Client: This site on an OmpA family protein mixes small, nonpolar helix residues with charged side chains and a neighboring strand. How does a binder cover the greasy parts while satisfying the polar ones?

The target is: MASLHLTNYSAGVYQLSSSQRTAIEHFVHTFEDTGLTFVVNGFSSSTADHERNLALSTARAAAVSELLVRLGVANDKIEQRSFGERLFSGNAGDGQITQSVLIHAE

The starting minibinder is: SFQQAVNDLKELISMLKNGASIEDVIDALREFAKEADTRIGRNTLENILEAFERIKKKEGSLSKEQREDFIEILEGLLPIFQRMAAFQ

Co-folded model of the target and the binder:
Amino acid sequence: MASLHLTNYSAGVYQLSSSQRTAIEHFVHTFEDTGLTFVVNGFSSSTADHERNLALSTARAAAVSELLVRLGVANDKIEQRSFGERLFSGNAGDGQITQSVLIHAE
Amino acid sequence: SFQQAVNDLKELISMLKNGASIEDVIDALREFAKEADTRIGRNTLENILEAFERIKKKEGSLSKEQREDFIEILEGLLPIFQRMAAFQ
Repeated sequence: MASLHLTNYSAGVYQLSSSQRTAIEHFVHTFEDTGLTFVVNGFSSSTADHERNLALSTARAAAVSELLVRLGVANDKIEQRSFGERLFSGNAGDGQITQSVLIHAE
Repeated sequence: SFQQAVNDLKELISMLKNGASIEDVIDALREFAKEADTRIGRNTLENILEAFERIKKKEGSLSKEQREDFIEILEGLLPIFQRMAAFQ
């Protein structure tokens, strides 16, 4: 299992930057044709409005999923999840790692 | 297919712009997620559904600001799914 963590999102932005796109392209190339599933986990800021945060994290995950599809990843090999402002499961080291997408190849 | 998700998102946007109640939007989201053809489409619709279910539980209805915010977010999602549908 391998991971890519995209952390350079501005507040409110779900569109991929060129550097994020390049990182995803390299990650997919490394694991293409391996049969692994790409799990795309979206995260947003730690604002008080959980519902908007959940929708923003969903848009972030969807933008990554769209790029994976365009790079040739089969639809059934992409699993999309979104967490809003919730802490990234236990790996953050602090509760302030938000505004991100975490991709696992597993 | 991704075209199904495109159609569902268009319907949700139309419903919100036309003043549909949160109950009607939730009912539509449940149906769309149940019938979704792709894991990406289903996961997206389910996450949006969760957001509306939380608003209904906490507040009972959509505020004007919430309605406008979700229209904006759904309008952002639409071209993402349109590009996936066109690529397929």

Consultant: Mainly through its third and fourth helices, which face the site. All the structures and binding effects here come from computation, not measurement.

Client: Take the binder swap I40->Y first.

Consultant: It scores below the starting design, our incumbent. I40, on helix 3, packs against target S65 and I78. With tyrosine, the binder has no reliable predicted placement, perhaps because the ring is too bulky there.

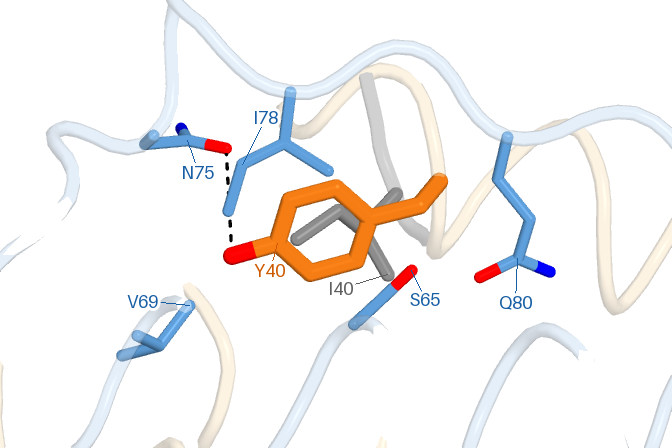
I40->Y near target S65, V69 and I78, with the old side chain gray, the new one orange and target residues blue. Each close-up shows one of several predicted models, with close polar atoms joined by dashes; the discussion ignores those that don't recur across predictions.

Client: What about K58->A, R83->E and F87->Q together?

Consultant: That design is computed to be unfavorable. K58 forms a salt bridge with target E51, R83 forms one with target E66, and F87 rests on target V69 and R70. The new pose is uncertain. Putting an acid beside an acid may hurt, but the swaps cannot be separated.

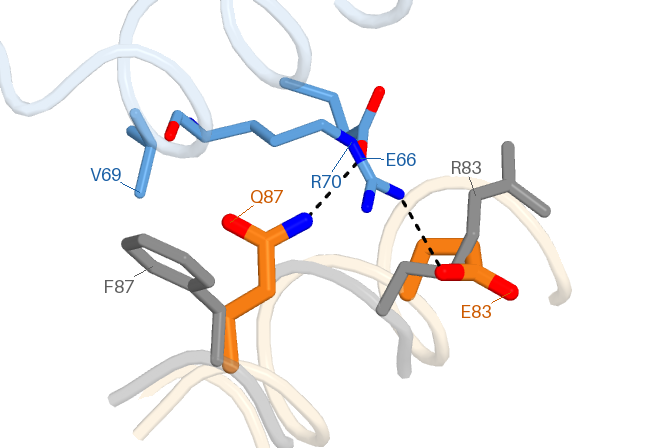
R83->E and F87->Q beside target E66, V69 and R70.

Client: And I40->T, R54->Y and I55->K, all on helix 3?

Consultant: They score below the incumbent, with no dependable pose. Both isoleucines turn polar, plausibly weakening packing on target S65, I78 and E51. R54, which lies against target H50 and E51, also loses its charge.

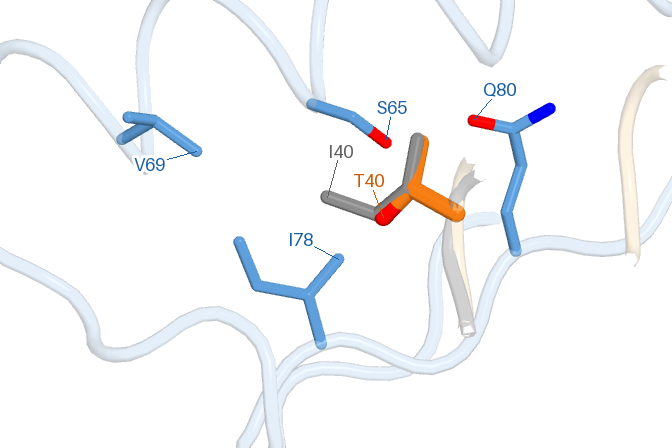
I40->T among target S65, V69, I78 and Q80.

Client: How does I80->A fare?

Consultant: It is computed to be unfavorable. I80 reaches from helix 4 to target Y14, A62, A63 and E66. The new arrangement is unresolved, but alanine is probably too short to cover a patch whose own side chains are partly so small.

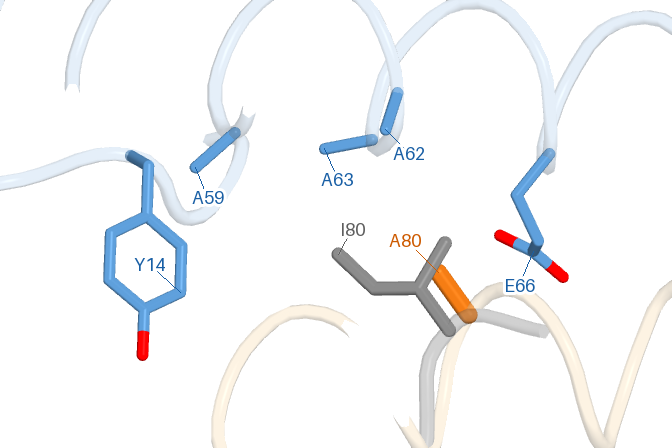
I80->A facing target Y14, A62, A63 and E66.

Client: What does F87->Y do?

Consultant: It scores far above the start and becomes the incumbent. The ring, late in helix 4, stays on target V69 and R70, while the residue now also packs against and hydrogen-bonds to target E66. The added hydroxyl likely explains the gain, offering a polar partner without sacrificing aromatic contact.

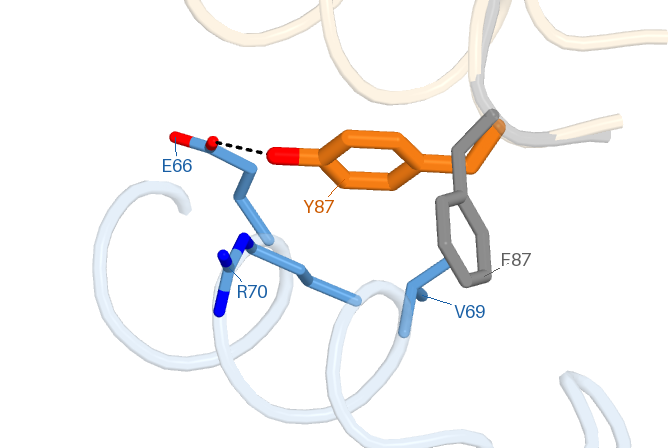
F87->Y beside target E66, V69 and R70.

Client: With Y87 in place, try D69->G, F70->Y and I73->F.

Consultant: This design falls far below the incumbent and cannot be placed with confidence. D69 gives up its salt bridge to target R52, and glycine may loosen helix 4. F70 and I73 both touch target A55, where larger replacements could crowd.

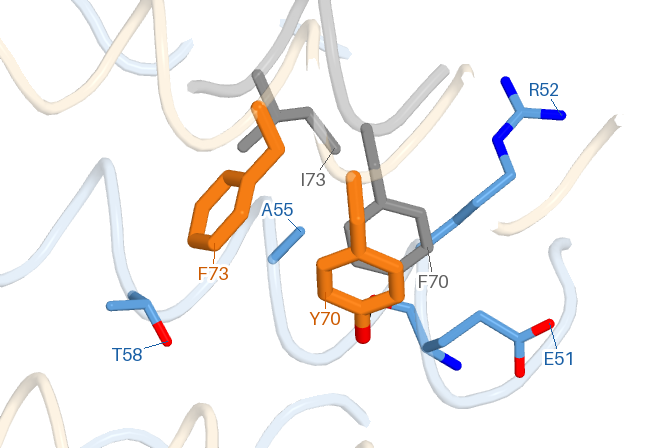
F70->Y and I73->F around target E51, R52, A55 and T58.

Client: Next, F2->Y, I40->G and N47->H?

Consultant: The combination is computed to be strongly unfavorable. In the incumbent, F2 on helix 1 touches target N75, and N47 packs on target T58 and hydrogen-bonds to S82. No trustworthy pose remains. Removing the I40 side chain is one plausible cause, though untested alone.

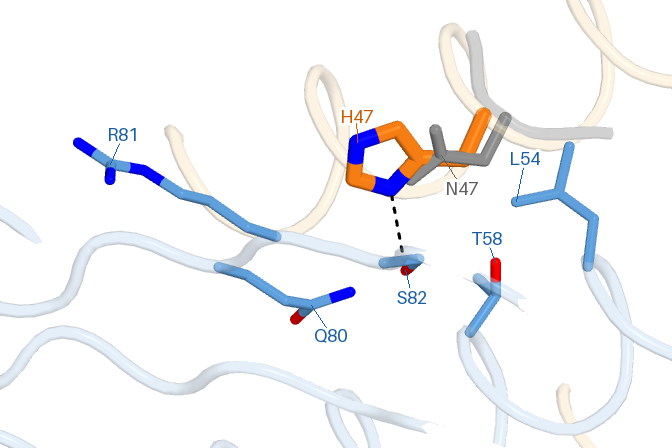
N47->H near target L54, T58 and S82.

Client: How about R39->E, I73->V and L77->A?

Consultant: Far below the incumbent is where it scores, its docking left uncertain. Glutamate cannot donate the side-chain hydrogen bond that arginine can offer the target's D76 backbone, and it brings negative charge to an acidic region. The other swaps trim the side chains covering target A55 and A59.

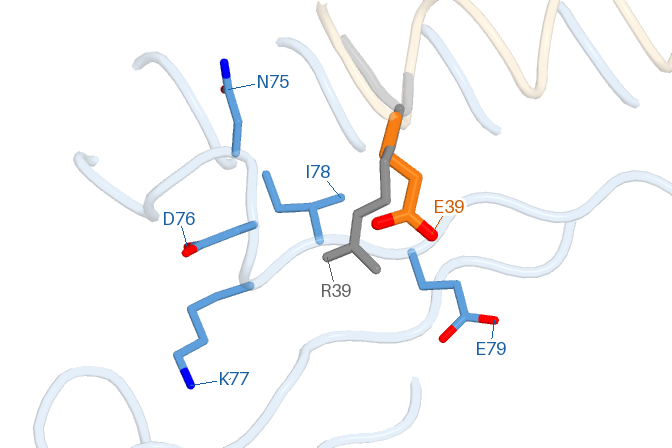
R39->E near target N75, D76 and E79.

Client: Consider I40->S, T44->N and Q88->L.

Consultant: These are computed to be very unfavorable, and no convincing pose emerges. Serine offers less nonpolar surface than I40, while asparagine may not reproduce T44's packing on target T58 and hydrogen bond to Q80. The terminal Q88 only grazes target N75.

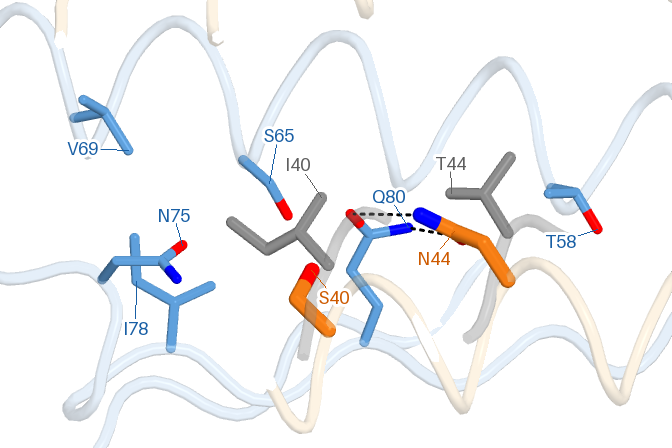
I40->S and T44->N near target T58, S65, I78 and Q80.

Client: What happens with M84->I alone?

Consultant: It scores far below the incumbent. Both residues pack from helix 4 onto target E66 and V69, so the local contacts do not explain the drop. Elsewhere, binder F2 leaves target N75 and binder R54 nears the like-charged target R86. Branched isoleucine may shift the fit where flexible methionine adapts.

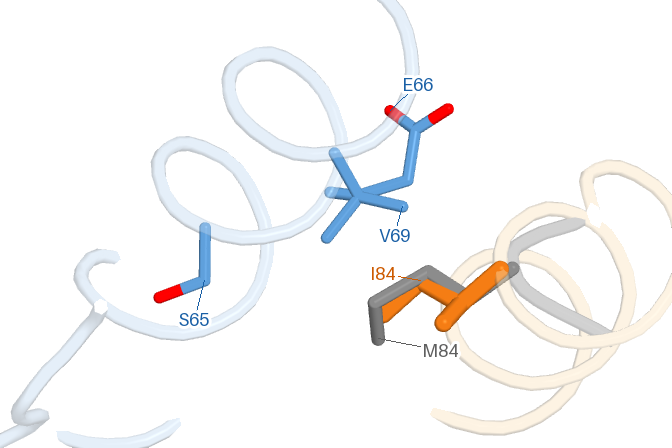
M84->I beside target S65, E66 and V69.

Client: And A51->V, R54->A and I73->T?

Consultant: The design is computed to be strongly unfavorable. V51 adds target H50 and L54 to its contact with E51, but A54 loses arginine's packing and its hydrogen bond to target H50. T73 still touches target A55. Despite new contacts elsewhere, binder T44 and N47 leave target T58 and binder I48 leaves A55, suggesting helix 3 sits differently.

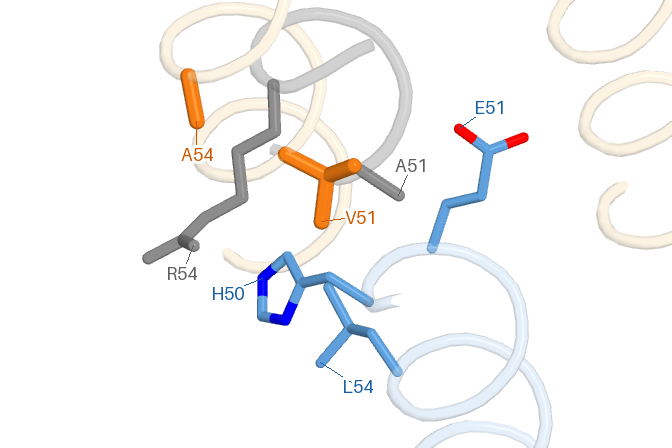
A51->V and R54->A facing target H50, E51 and L54.

Client: What of T44->V, R54->K and I73->A?

Consultant: They score well below the incumbent, without a settled pose. Valine matches threonine's shape but lacks a hydroxyl for target Q80. Lysine may not mimic R54's bond to target H50, and alanine offers target A55 less cover. Any of these could matter.

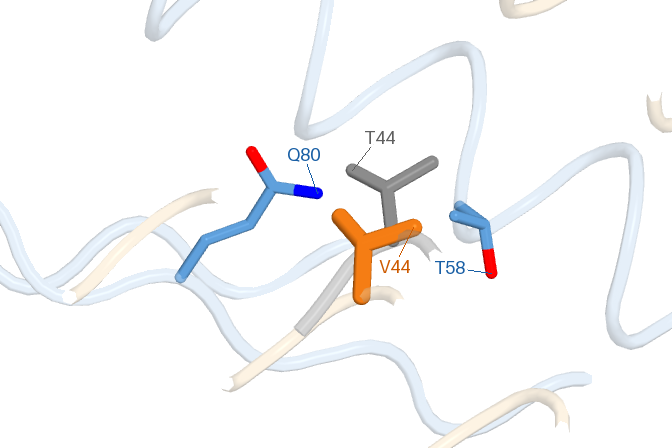
T44->V beside target T58 and Q80.

Client: Suppose A51->V is the only swap.

Consultant: It is computed to be highly unfavorable. Valine keeps the contact with target E51 and adds L54, while binder R54 moves near target R86. I infer that the helices approach too closely here for a branched side chain, so extra contact need not mean a better fit.

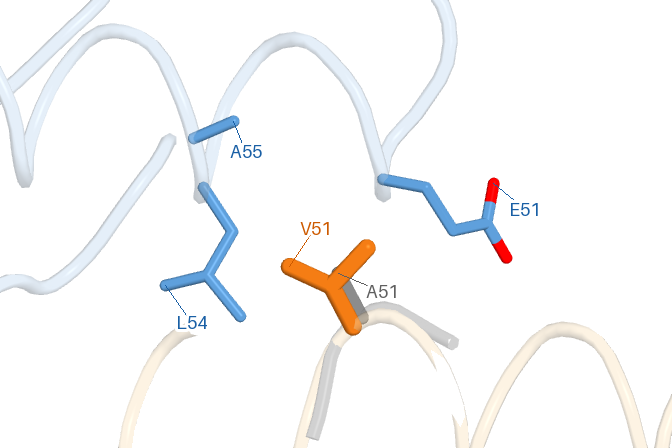
A51->V against target E51, L54 and A55.

Client: Now N47->T, M84->I and Y87->F?

Consultant: That scores far below the incumbent. T47 touches target L54 instead of T58 and S82, I84 keeps methionine's partners, and F87 loses the hydrogen bond to target E66. Binder T44 and I48 also lose packing. The isoleucine was costly alone and may contribute again.

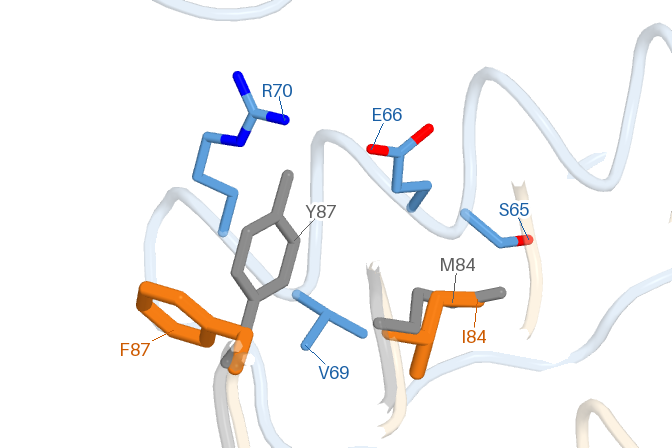
Y87->F and M84->I near target S65, E66, V69 and R70.

Client: How do R39->M, L77->M and R83->F compare?

Consultant: They are computed to be very unfavorable, leaving the binder's position unclear. Nonpolar replacements cannot supply arginine's hydrogen bond to the target's D76 backbone or its salt bridge to target E66. Methionine also reshapes the side chain that meets target A59.

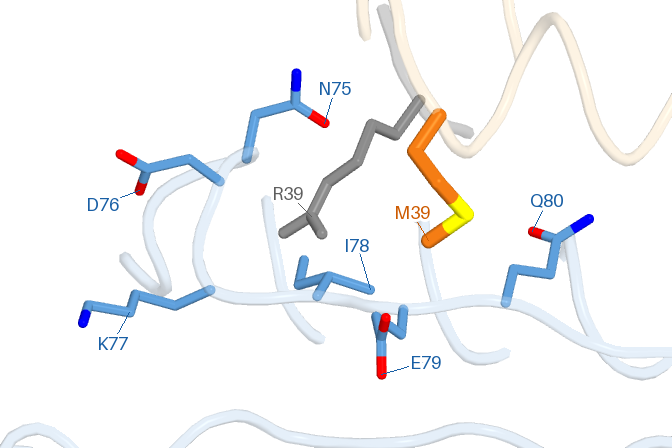
R39->M near target D76, I78 and E79.

Client: And R39->K by itself?

Consultant: It scores below the incumbent. Lysine forms a salt bridge with target E79, and binder E50 gains one with target R86, but the packing and backbone hydrogen bond at target D76 disappear. Arginine's reach and geometry seem to matter beyond its charge.

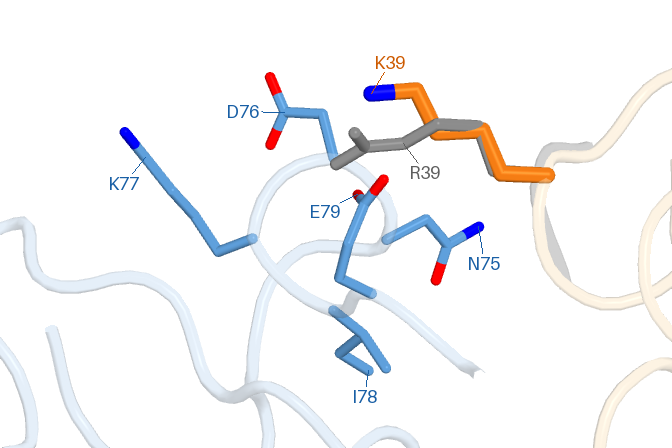
R39->K near target D76 and E79.

Client: What about Q66->D, D69->W and Y87->F?

Consultant: This design scores far above the incumbent and replaces it. Q66 has no steady contact, whereas D66 takes over D69's salt bridge to target R52, though it too lies near target D49. W69 packs on target R52 and A55, and binder I73 now reaches target Y14. F87 gives up the bond to target E66. Relocating the acid while adding a broad ring plausibly outweighs that loss, but neither swap is tested alone.

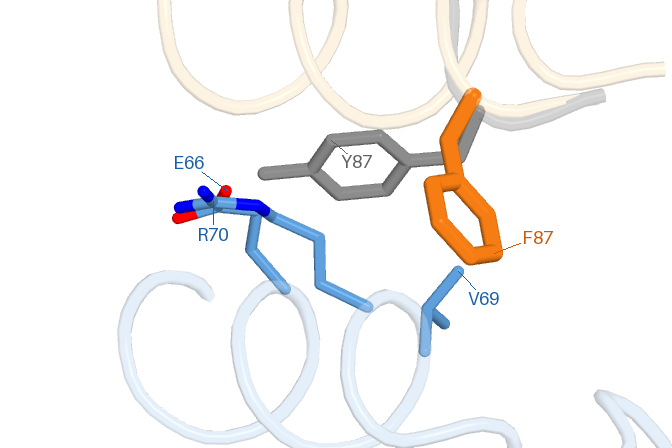
Y87->F beside target E66, V69 and R70.

Client: On that incumbent, try A20->S, N47->T and Q88->S.

Consultant: It scores about level, so the incumbent stays. Loop position 20 has no lasting target contact either way, and S88 loses only a glancing touch on target N75. T47 keeps asparagine's packing on target L54 and T58 and adds a hydrogen bond to S82, without evident net benefit.

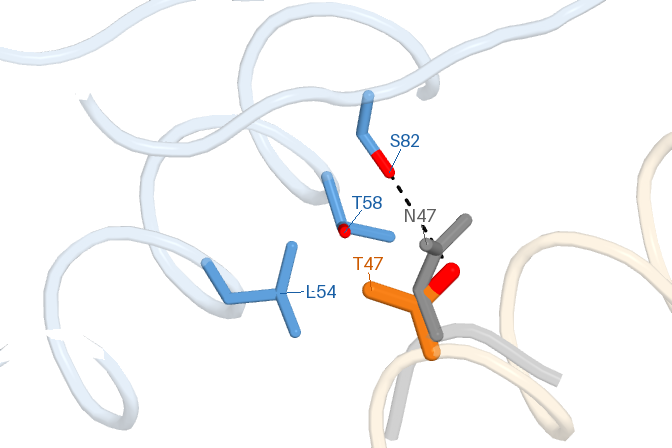
N47->T near target L54, T58 and S82.

Client: Which design is best overall?

Consultant: The one carrying Q66->D and D69->W, with position 87 back to its original phenylalanine. It scores far above the start, and its predicted interface is confident.

Its sequence is: SFQQAVNDLKELISMLKNGASIEDVIDALREFAKEADTRIGRNTLENILEAFERIKKKEGSLSKEDREWFIEILEGLLPIFQRMAAFQ

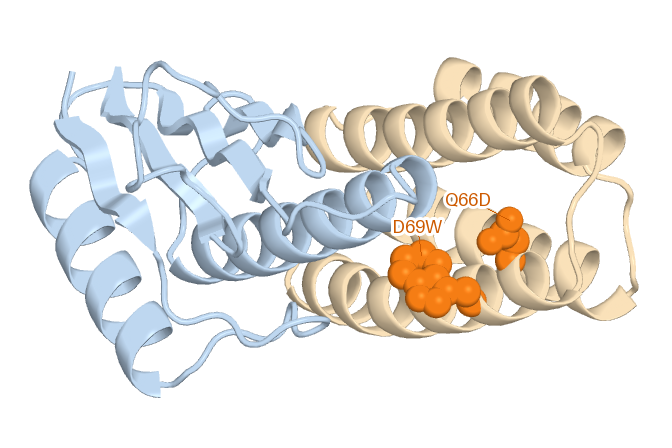
The final complex, with the target pale blue, the binder pale orange and side chains that differ from the start as orange spheres.

Client: So what does this target want from a binder?

Consultant: The predictions favor substantial nonpolar side chains over the target's alanine-rich helix. Binder I80 covers A62 and A63, while binder F70, I73 and L77 cover A55 and A59, though their support comes only from combined swaps. Binder I40 suits target S65 and I78, and flexible M84 suits target E66 and V69.

Around that core, they favor binder D66 and W69 together at target R52, arginine at binder 39 for the target's D76 backbone, and an aromatic ring at binder 87. Tyrosine there helps the starting design but is untested alongside D66 and W69. The best design also keeps binder N43 and T44 hydrogen-bonded to target Q80, and binder K58 and R83 paired with target E51 and E66.

The computed outcomes argue against tyrosine at binder 40, alanine at 80, lysine at 39, and branching with valine at 51 or isoleucine at 84. An added contact is no guarantee of better predicted binding when the surrounding fit shifts.